# A nanobody against NADH-quinone oxidoreductase subunit C

The target was subunit C of NADH-quinone oxidoreductase from Bacillota, possibly just one domain of it.

Target sequence: MREYQISKAELKSRVRELIDGTARFIAATCLDLGDAFEVVYHFNDGNNEVVNLRMKVGKDEEVPSISSLVLSAALMENEMREFFGIKIVDIAIDFKNRMLLSEESPKTPLLKQQAES

Starting nanobody: QVQLVETGGGLVQAGGSLRLSCAASGRTRPFALMAWFRQAPGTEREFVALIAKPGKTKYADSVKGRFVISRDNDKNMAYLQMNSLKSEDTAIYYCGATNQVELGLLGSPSQYEYWGQGTQVTVSS

Computed backbone of the complex, before any changes:
Amino acid sequence: MREYQISKAELKSRVRELIDGTARFIAATCLDLGDAFEVVYHFNDGNNEVVNLRMKVGKDEEVPSISSLVLSAALMENEMREFFGIKIVDIAIDFKNRMLLSEESPKTPLLKQQAES
Amino acid sequence: QVQLVETGGGLVQAGGSLRLSCAASGRTRPFALMAWFRQAPGTEREFVALIAKPGKTKYADSVKGRFVISRDNDKNMAYLQMNSLKSEDTAIYYCGATNQVELGLLGSPSQYEYWGQGTQVTVSS
């Protein structure tokens, strides 16, 4: 297991470095420290070793989402905002919404509605 | 040392109500998450409800609309108001609390650092 303490400024570059290699996102952990949070993003490298990116986050500090790089993190980042109040910005939920709309469009009354116009 | 103590369990007729309380001692700051789980004989401990420090809640589908979780951060208390009780609600109810959680698994019992001894709820038909 490898542990890296990082700042929000280096978060996205460190995540990009991991996913450009062979690493895959596993999960995220949140620790409530009282007047701050500690967020850990867990990755599995190509050799089944865990790599942890650990970041201390101030109570009102805005931090960038990693979901533009790792879409599966979006659900966990939404939980960070909703349940812990961590100010994660730019979560990529529009990609999931667009994909759901696409699946609905080919199968459903959209073609029927278009025929009426 | 942190201790959680559940109270308010007992015997109640189907359709009735009970209010469970969970008191945390040995700690002055509120927990990030507090939750109720339950376990009937021959089953695994199952999620009932959770509540985050800011007030956001989540419920198991089996109790939605009947149970209400709440908390008092100043008193370090959590509560479970159980209404319209059914025989299927019979179980030992446990309070759990944690400051560290793996996201995506908030309803898993393995994520909770502290547990109470449990309080028996029995719903008679």

Residues are numbered sequentially along each chain, without an antibody numbering scheme. All structures and binding outcomes here were predicted, not measured.

The binder's CDR3 loop lay along a target strand, with Asn99, Val101 and Leu103 making backbone hydrogen bonds to the target's Asp32, Cys30 and Ala28. Leu103 also reached a helical patch comprising Met76, Glu79, Met80 and Phe84. CDR2 covered the target's Phe83 and supplied a salt bridge from Lys53 to Asp32, while CDR1 touched the neighboring target loop. Each step mutated the parent, meaning the best design so far.

## Step 1: Position 104

Mutating glycine 104 to isoleucine was predicted to be strongly unfavorable for binding. In the parent, this CDR3 glycine hydrogen-bonded through its backbone to the target's Glu79; the variant could not be placed reliably. A branched side chain may have lacked room, or disfavored a backbone shape that glycine adopts easily.

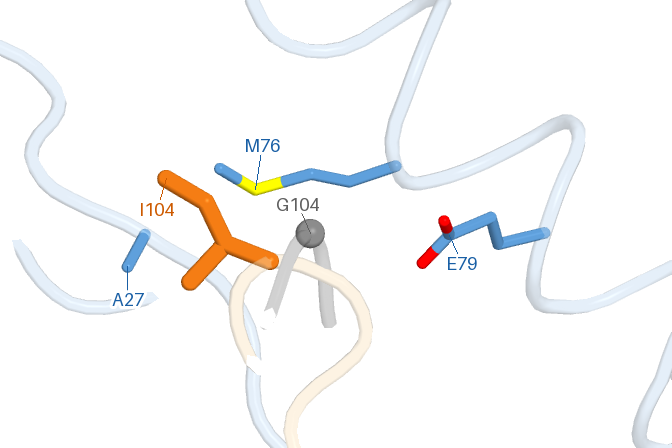
Glycine 104 to isoleucine, overlaid on the parent's pose near target Ala27, Met76 and Glu79, with the old residue gray, the new orange and the target blue. Throughout, dashed lines are the polar contacts of just the one model drawn; some don't hold up in repeat predictions, and the text doesn't count them.

## Step 2: Position 50

With leucine 50 changed to glutamine, the complex was expected to be less stable. This CDR2 leucine had rested against the target's Phe83, which glutamine only grazed, and Gly104 lost its hydrogen bond to Glu79. A polar amide probably made a poorer cover for the aromatic ring.

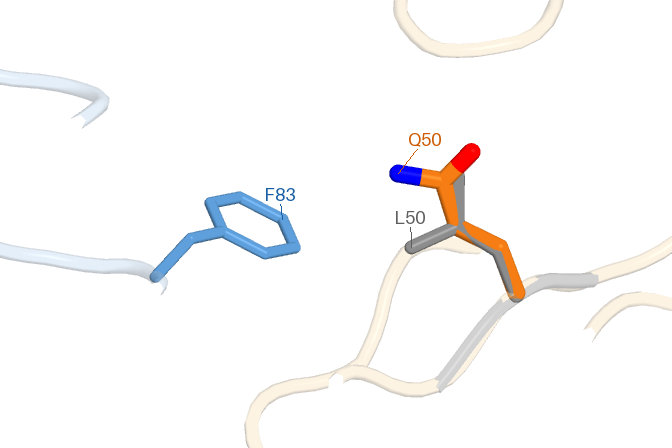
Leucine 50 to glutamine beside target Phe83, with the parent overlaid on the new pose.

## Step 3: Positions 52, 57 and 58

With alanine 52 to proline, threonine 57 to arginine and lysine 58 to threonine, the modelled complex seemed far more loosely bound. Ala52 had packed against the target's Phe83, while the other two merely brushed it. No dependable pose emerged. Proline may have distorted CDR2, but its effect was not isolated.

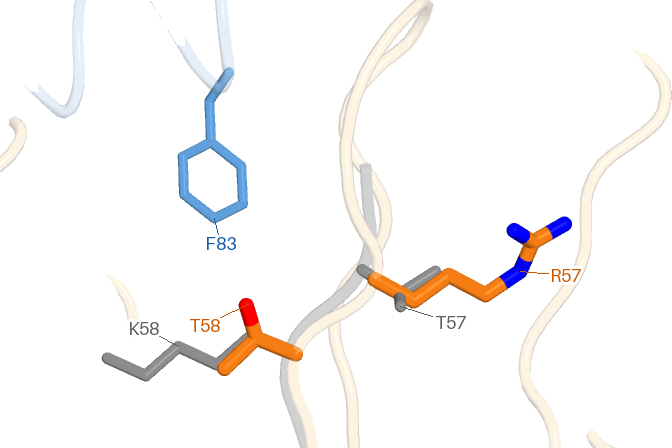
Threonine 57 to arginine and lysine 58 to threonine near target Phe83, overlaid on the parent's pose.

## Step 4: Positions 100 and 101

Glutamine 100 to phenylalanine and valine 101 to isoleucine were evaluated together, and the prediction was strongly unfavorable. Gln100 had lain against the target's Thr29 and Leu31, while Val101 paired with Cys30 and touched Phe84. The variant's placement was uncertain; extra bulk at either position may have disrupted the strand pairing.

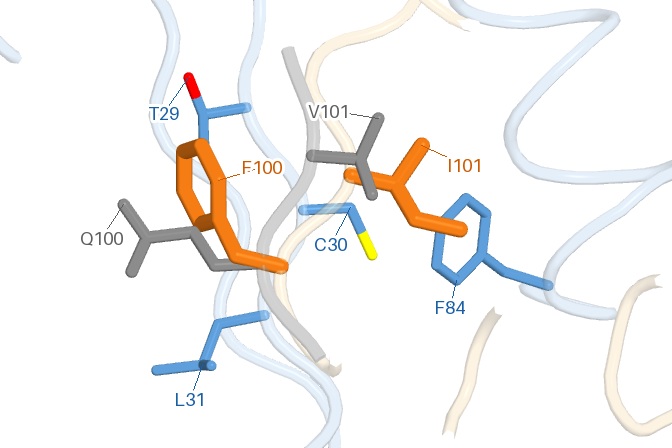
Glutamine 100 to phenylalanine and valine 101 to isoleucine, overlaid on the parent's pose near target Thr29, Cys30, Leu31 and Phe84.

## Step 5: Positions 32 and 103

Given alanine 32 to leucine and leucine 103 to tryptophan, the complex was predicted to be less stable. Both larger side chains touched more of the target, each reaching Cys30, and tryptophan also met Phe83. However, the binder's Asn99 lost its backbone bond to Asp32, suggesting that the added bulk pried at the paired strands.

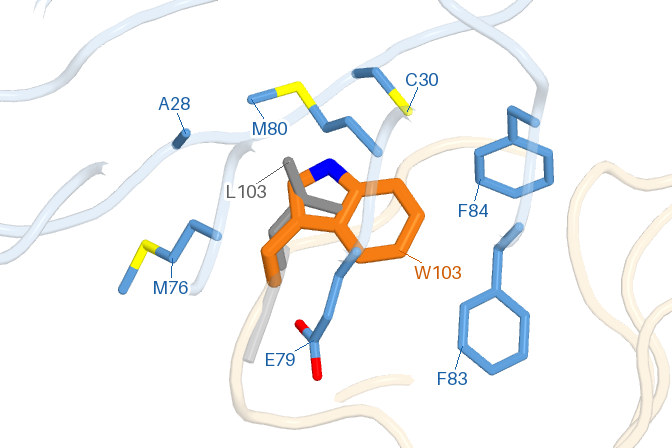
Leucine 103 to tryptophan among target Ala28, Cys30, Met76, Glu79, Met80, Phe83 and Phe84.

## Step 6: Position 99

With asparagine 99 changed to aspartate, the modelled complex seemed more tightly bound, and this variant became the parent. Aspartate, similar in shape but negatively charged, kept the backbone bond to the target's Asp32. Elsewhere, Leu103 traded contact with Phe84 for Thr29, and Leu106 lost contact with Glu79. These shifts did not explain the gain.

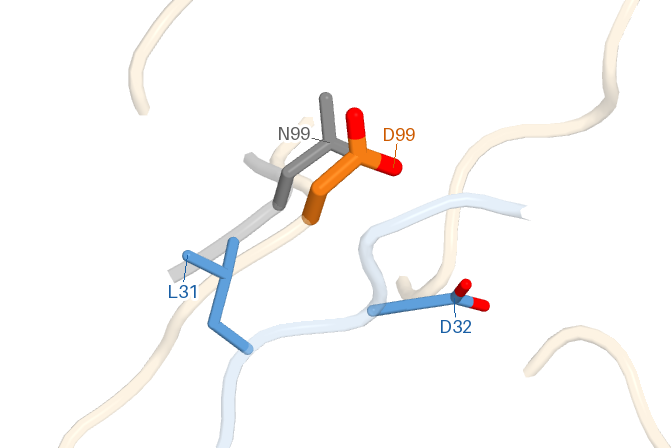
Asparagine 99 to aspartate beside target Leu31 and Asp32.

## Step 7: Positions 29, 50 and 103

The predicted effect of arginine 29 to lysine, leucine 50 to threonine and leucine 103 to aspartate was strongly unfavorable. In the parent, Arg29 formed a salt bridge with the target's Asp32, Leu50 covered Phe83, and Leu103 filled the helical patch. No convincing pose remained. Placing a carboxylate among methionines and beside Glu79 was plausibly costly, though the other mutations may have contributed.

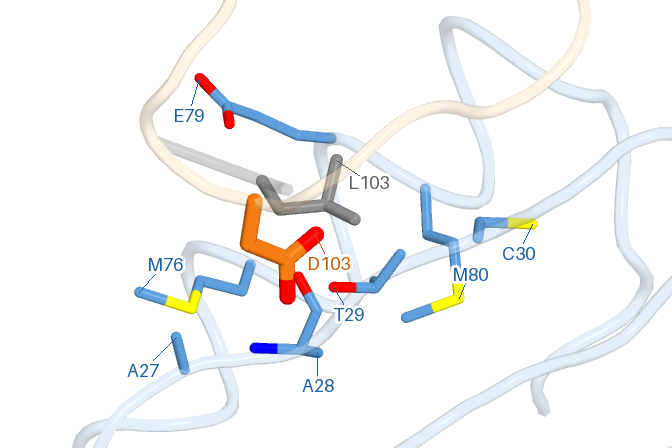
Leucine 103 to aspartate, overlaid on the parent's pose near target Ala28, Met76, Glu79 and Met80.

## Step 8: Positions 100, 102 and 103

With glutamine 100 to glutamate, glutamate 102 to methionine and leucine 103 to methionine, the complex was expected to be more stable. All three were carried forward. Glu100 still lay against the target's Thr29 and Leu31, and Met102 against Ala27. Met103 kept the backbone bond to Ala28 and exchanged Thr29 for Phe84, while Leu106 regained Glu79. Flexible, nonpolar methionines may have fitted these surfaces better, but no single mutation could be credited.

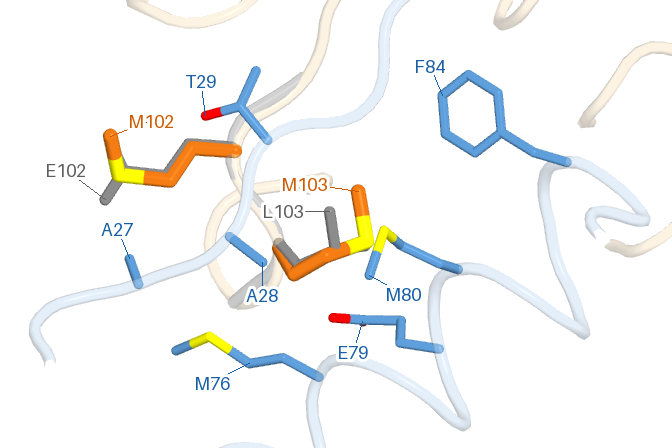
Glutamate 102 and leucine 103, each to methionine, near target Ala27, Ala28, Met76, Glu79, Met80 and Phe84.

## Step 9: Position 101

With valine 101 changed to arginine, the modelled complex seemed more loosely bound. Arginine preserved the backbone bond to the target's Cys30 and the contact with Phe84, but Met103 stopped packing against Ala28, and Leu106 against Glu79. A long, charged side chain probably suited this nonpolar spot less well than compact valine.

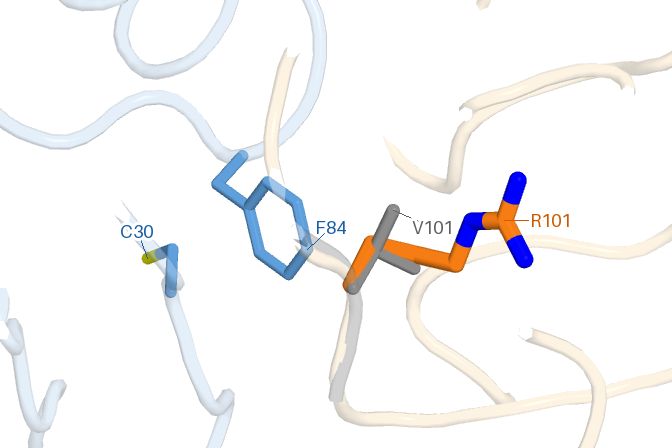
Valine 101 to arginine beside target Cys30 and Phe84.

## Step 10: Position 54

Mutating proline 54 to phenylalanine was predicted to be about neutral for binding, so the parent was kept. This CDR2 proline had skimmed the target's Phe83 and Phe84, and the new ring only skimmed Phe84, although the binder's Leu33 settled against Phe83. The larger nonpolar side chain apparently found little to pack against.

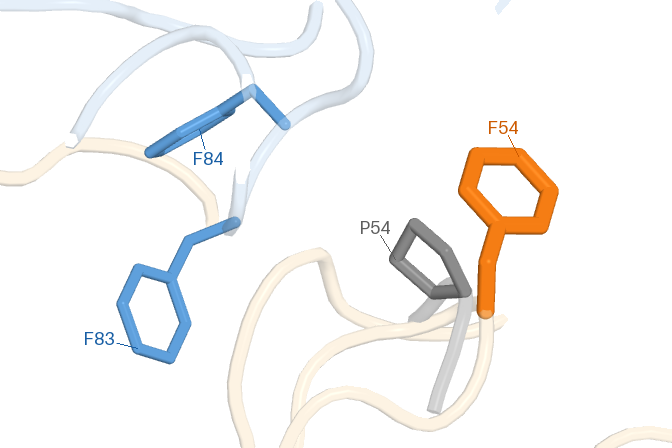
Proline 54 to phenylalanine near target Phe83 and Phe84.

## Step 11: Positions 29, 103 and 106

Given arginine 29 to tryptophan, methionine 103 to isoleucine and leucine 106 to lysine, the complex was predicted to be much less stable. Trp29 gave up arginine's contact with the target's Gly34, and Ile103 no longer reached Phe84. Lys106 formed a salt bridge with Glu79, but Gly104 lost its bond to that same residue. The new charge pair apparently could not offset the combined losses.

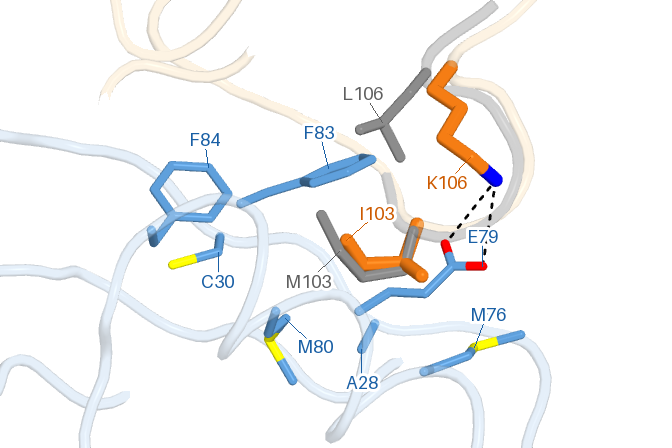
Methionine 103 to isoleucine and leucine 106 to lysine near target Met76, Glu79, Met80, Phe83 and Phe84.

## Step 12: Positions 33, 99 and 106

With leucine 33 to methionine, aspartate 99 to glutamate and leucine 106 to valine, the modelled complex seemed more loosely bound. Met33 packed against the target's Phe83, and Lys56 gained a salt bridge to Glu82. However, Glu99 lost the backbone bond to Asp32, and the shorter Val106 no longer reached Glu79. As in step 5, fraying of the strand pairing may have outweighed the new contacts.

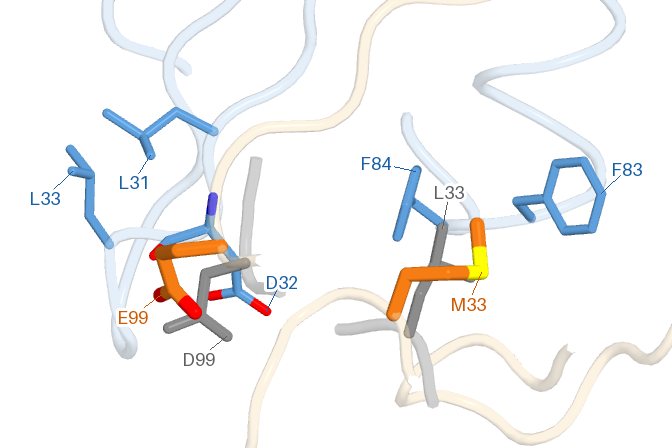
Aspartate 99 to glutamate and leucine 33 to methionine near target Leu31, Asp32, Leu33, Phe83 and Phe84.

## Step 13: Positions 103 and 106

Methionine 103 to arginine and leucine 106 to tryptophan together drew a strongly unfavorable prediction. Met103 had occupied the target's helical patch, with Leu106 alongside on Glu79 and Phe83. The variant had no trustworthy pose. A buried charge, a crowded ring or both could have been responsible.

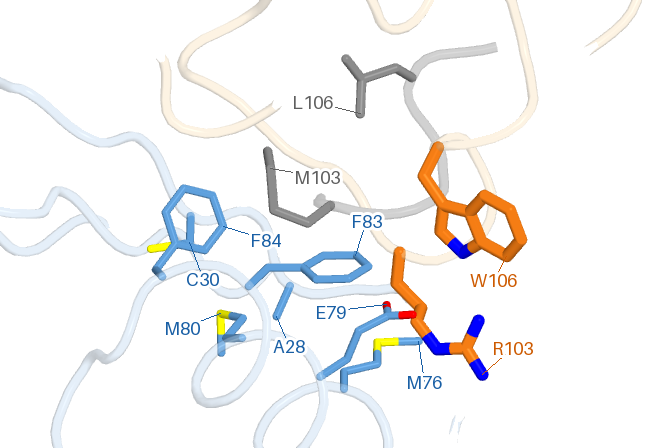
Methionine 103 to arginine and leucine 106 to tryptophan, overlaid on the parent's pose near target Met76, Glu79, Met80, Phe83 and Phe84.

## Step 14: Position 100

With glutamate 100 changed to aspartate, the complex was expected to be less stable. Aspartate still touched the target's Leu31 but lost Thr29. Because the charge was unchanged, length likely mattered: both glutamate and the original glutamine had spanned the two residues.

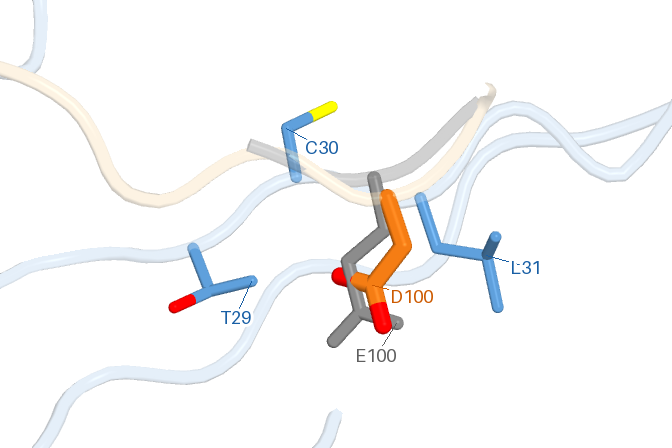
Glutamate 100 to aspartate near target Thr29, Cys30 and Leu31, with the parent overlaid on the new pose.

## Step 15: Positions 33 and 54

With leucine 33 to phenylalanine and proline 54 to isoleucine, the modelled complex seemed more tightly bound, and both were kept. The old residues, in CDR1 and CDR2, had only grazed the target; each replacement packed against both Phe83 and Phe84. Fuller nonpolar coverage of these rings probably helped, though neither mutation was tested alone.

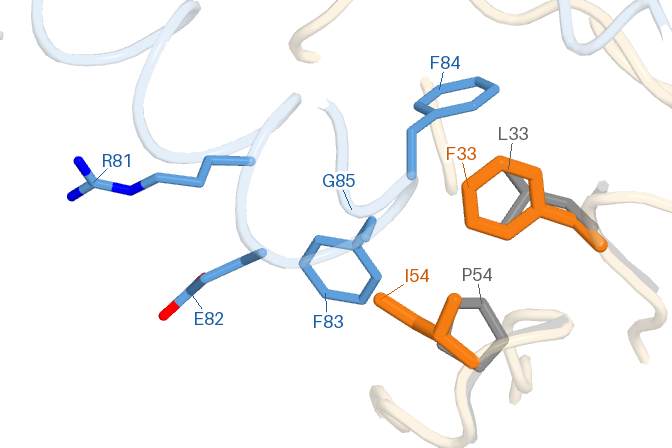
Leucine 33 to phenylalanine and proline 54 to isoleucine near target Glu82, Phe83 and Phe84.

## The resulting design

The best design came from step 15 and carried Phe33, Ile54, Asp99, Glu100, Met102 and Met103. Its interface was modelled with confidence, and its predicted binding was far better than the starting nanobody's.

Final sequence: QVQLVETGGGLVQAGGSLRLSCAASGRTRPFAFMAWFRQAPGTEREFVALIAKIGKTKYADSVKGRFVISRDNDKNMAYLQMNSLKSEDTAIYYCGATDEVMMGLLGSPSQYEYWGQGTQVTVSS

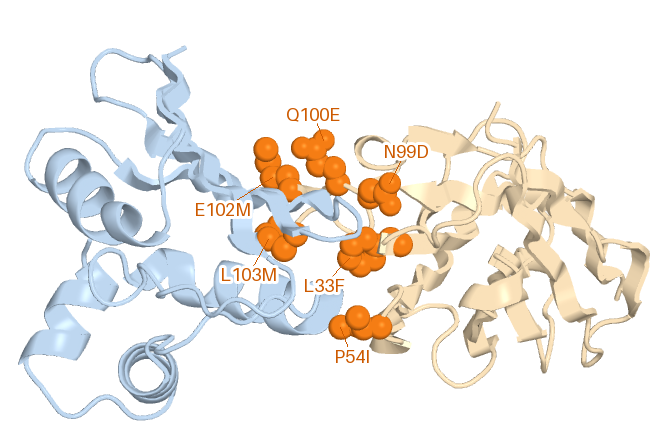
The final complex, with the target pale blue, the binder pale orange and side chains that differ from the start as orange spheres.

## What this target wants

The predictions favor intact backbone pairing between binder positions 99, 101 and 103 and the target's Asp32, Cys30 and Ala28. Along that stretch they prefer aspartate at 99, a side chain as long as glutamate at 100, compact valine at 101, and glycine at 104 beside the target's Glu79. Methionine at 102 and 103 suited the modelled interface, though those gains were shared with Glu100.

They also favor nonpolar cover for the target's Phe83 and Phe84, supplied by the binder's Phe33, Leu50, Ala52, Ile54 and Leu106. At the edge, the binder's Arg29 and Lys53 offered positive partners for Asp32.

Single mutations argue against glutamine at 50, aspartate at 100, arginine at 101 and isoleucine at 104. Charged or very bulky residues at 103 also look risky, although they appeared only in combinations. Extra contacts or salt bridges did not improve predicted binding when they came with the loss of a CDR3 backbone hydrogen bond.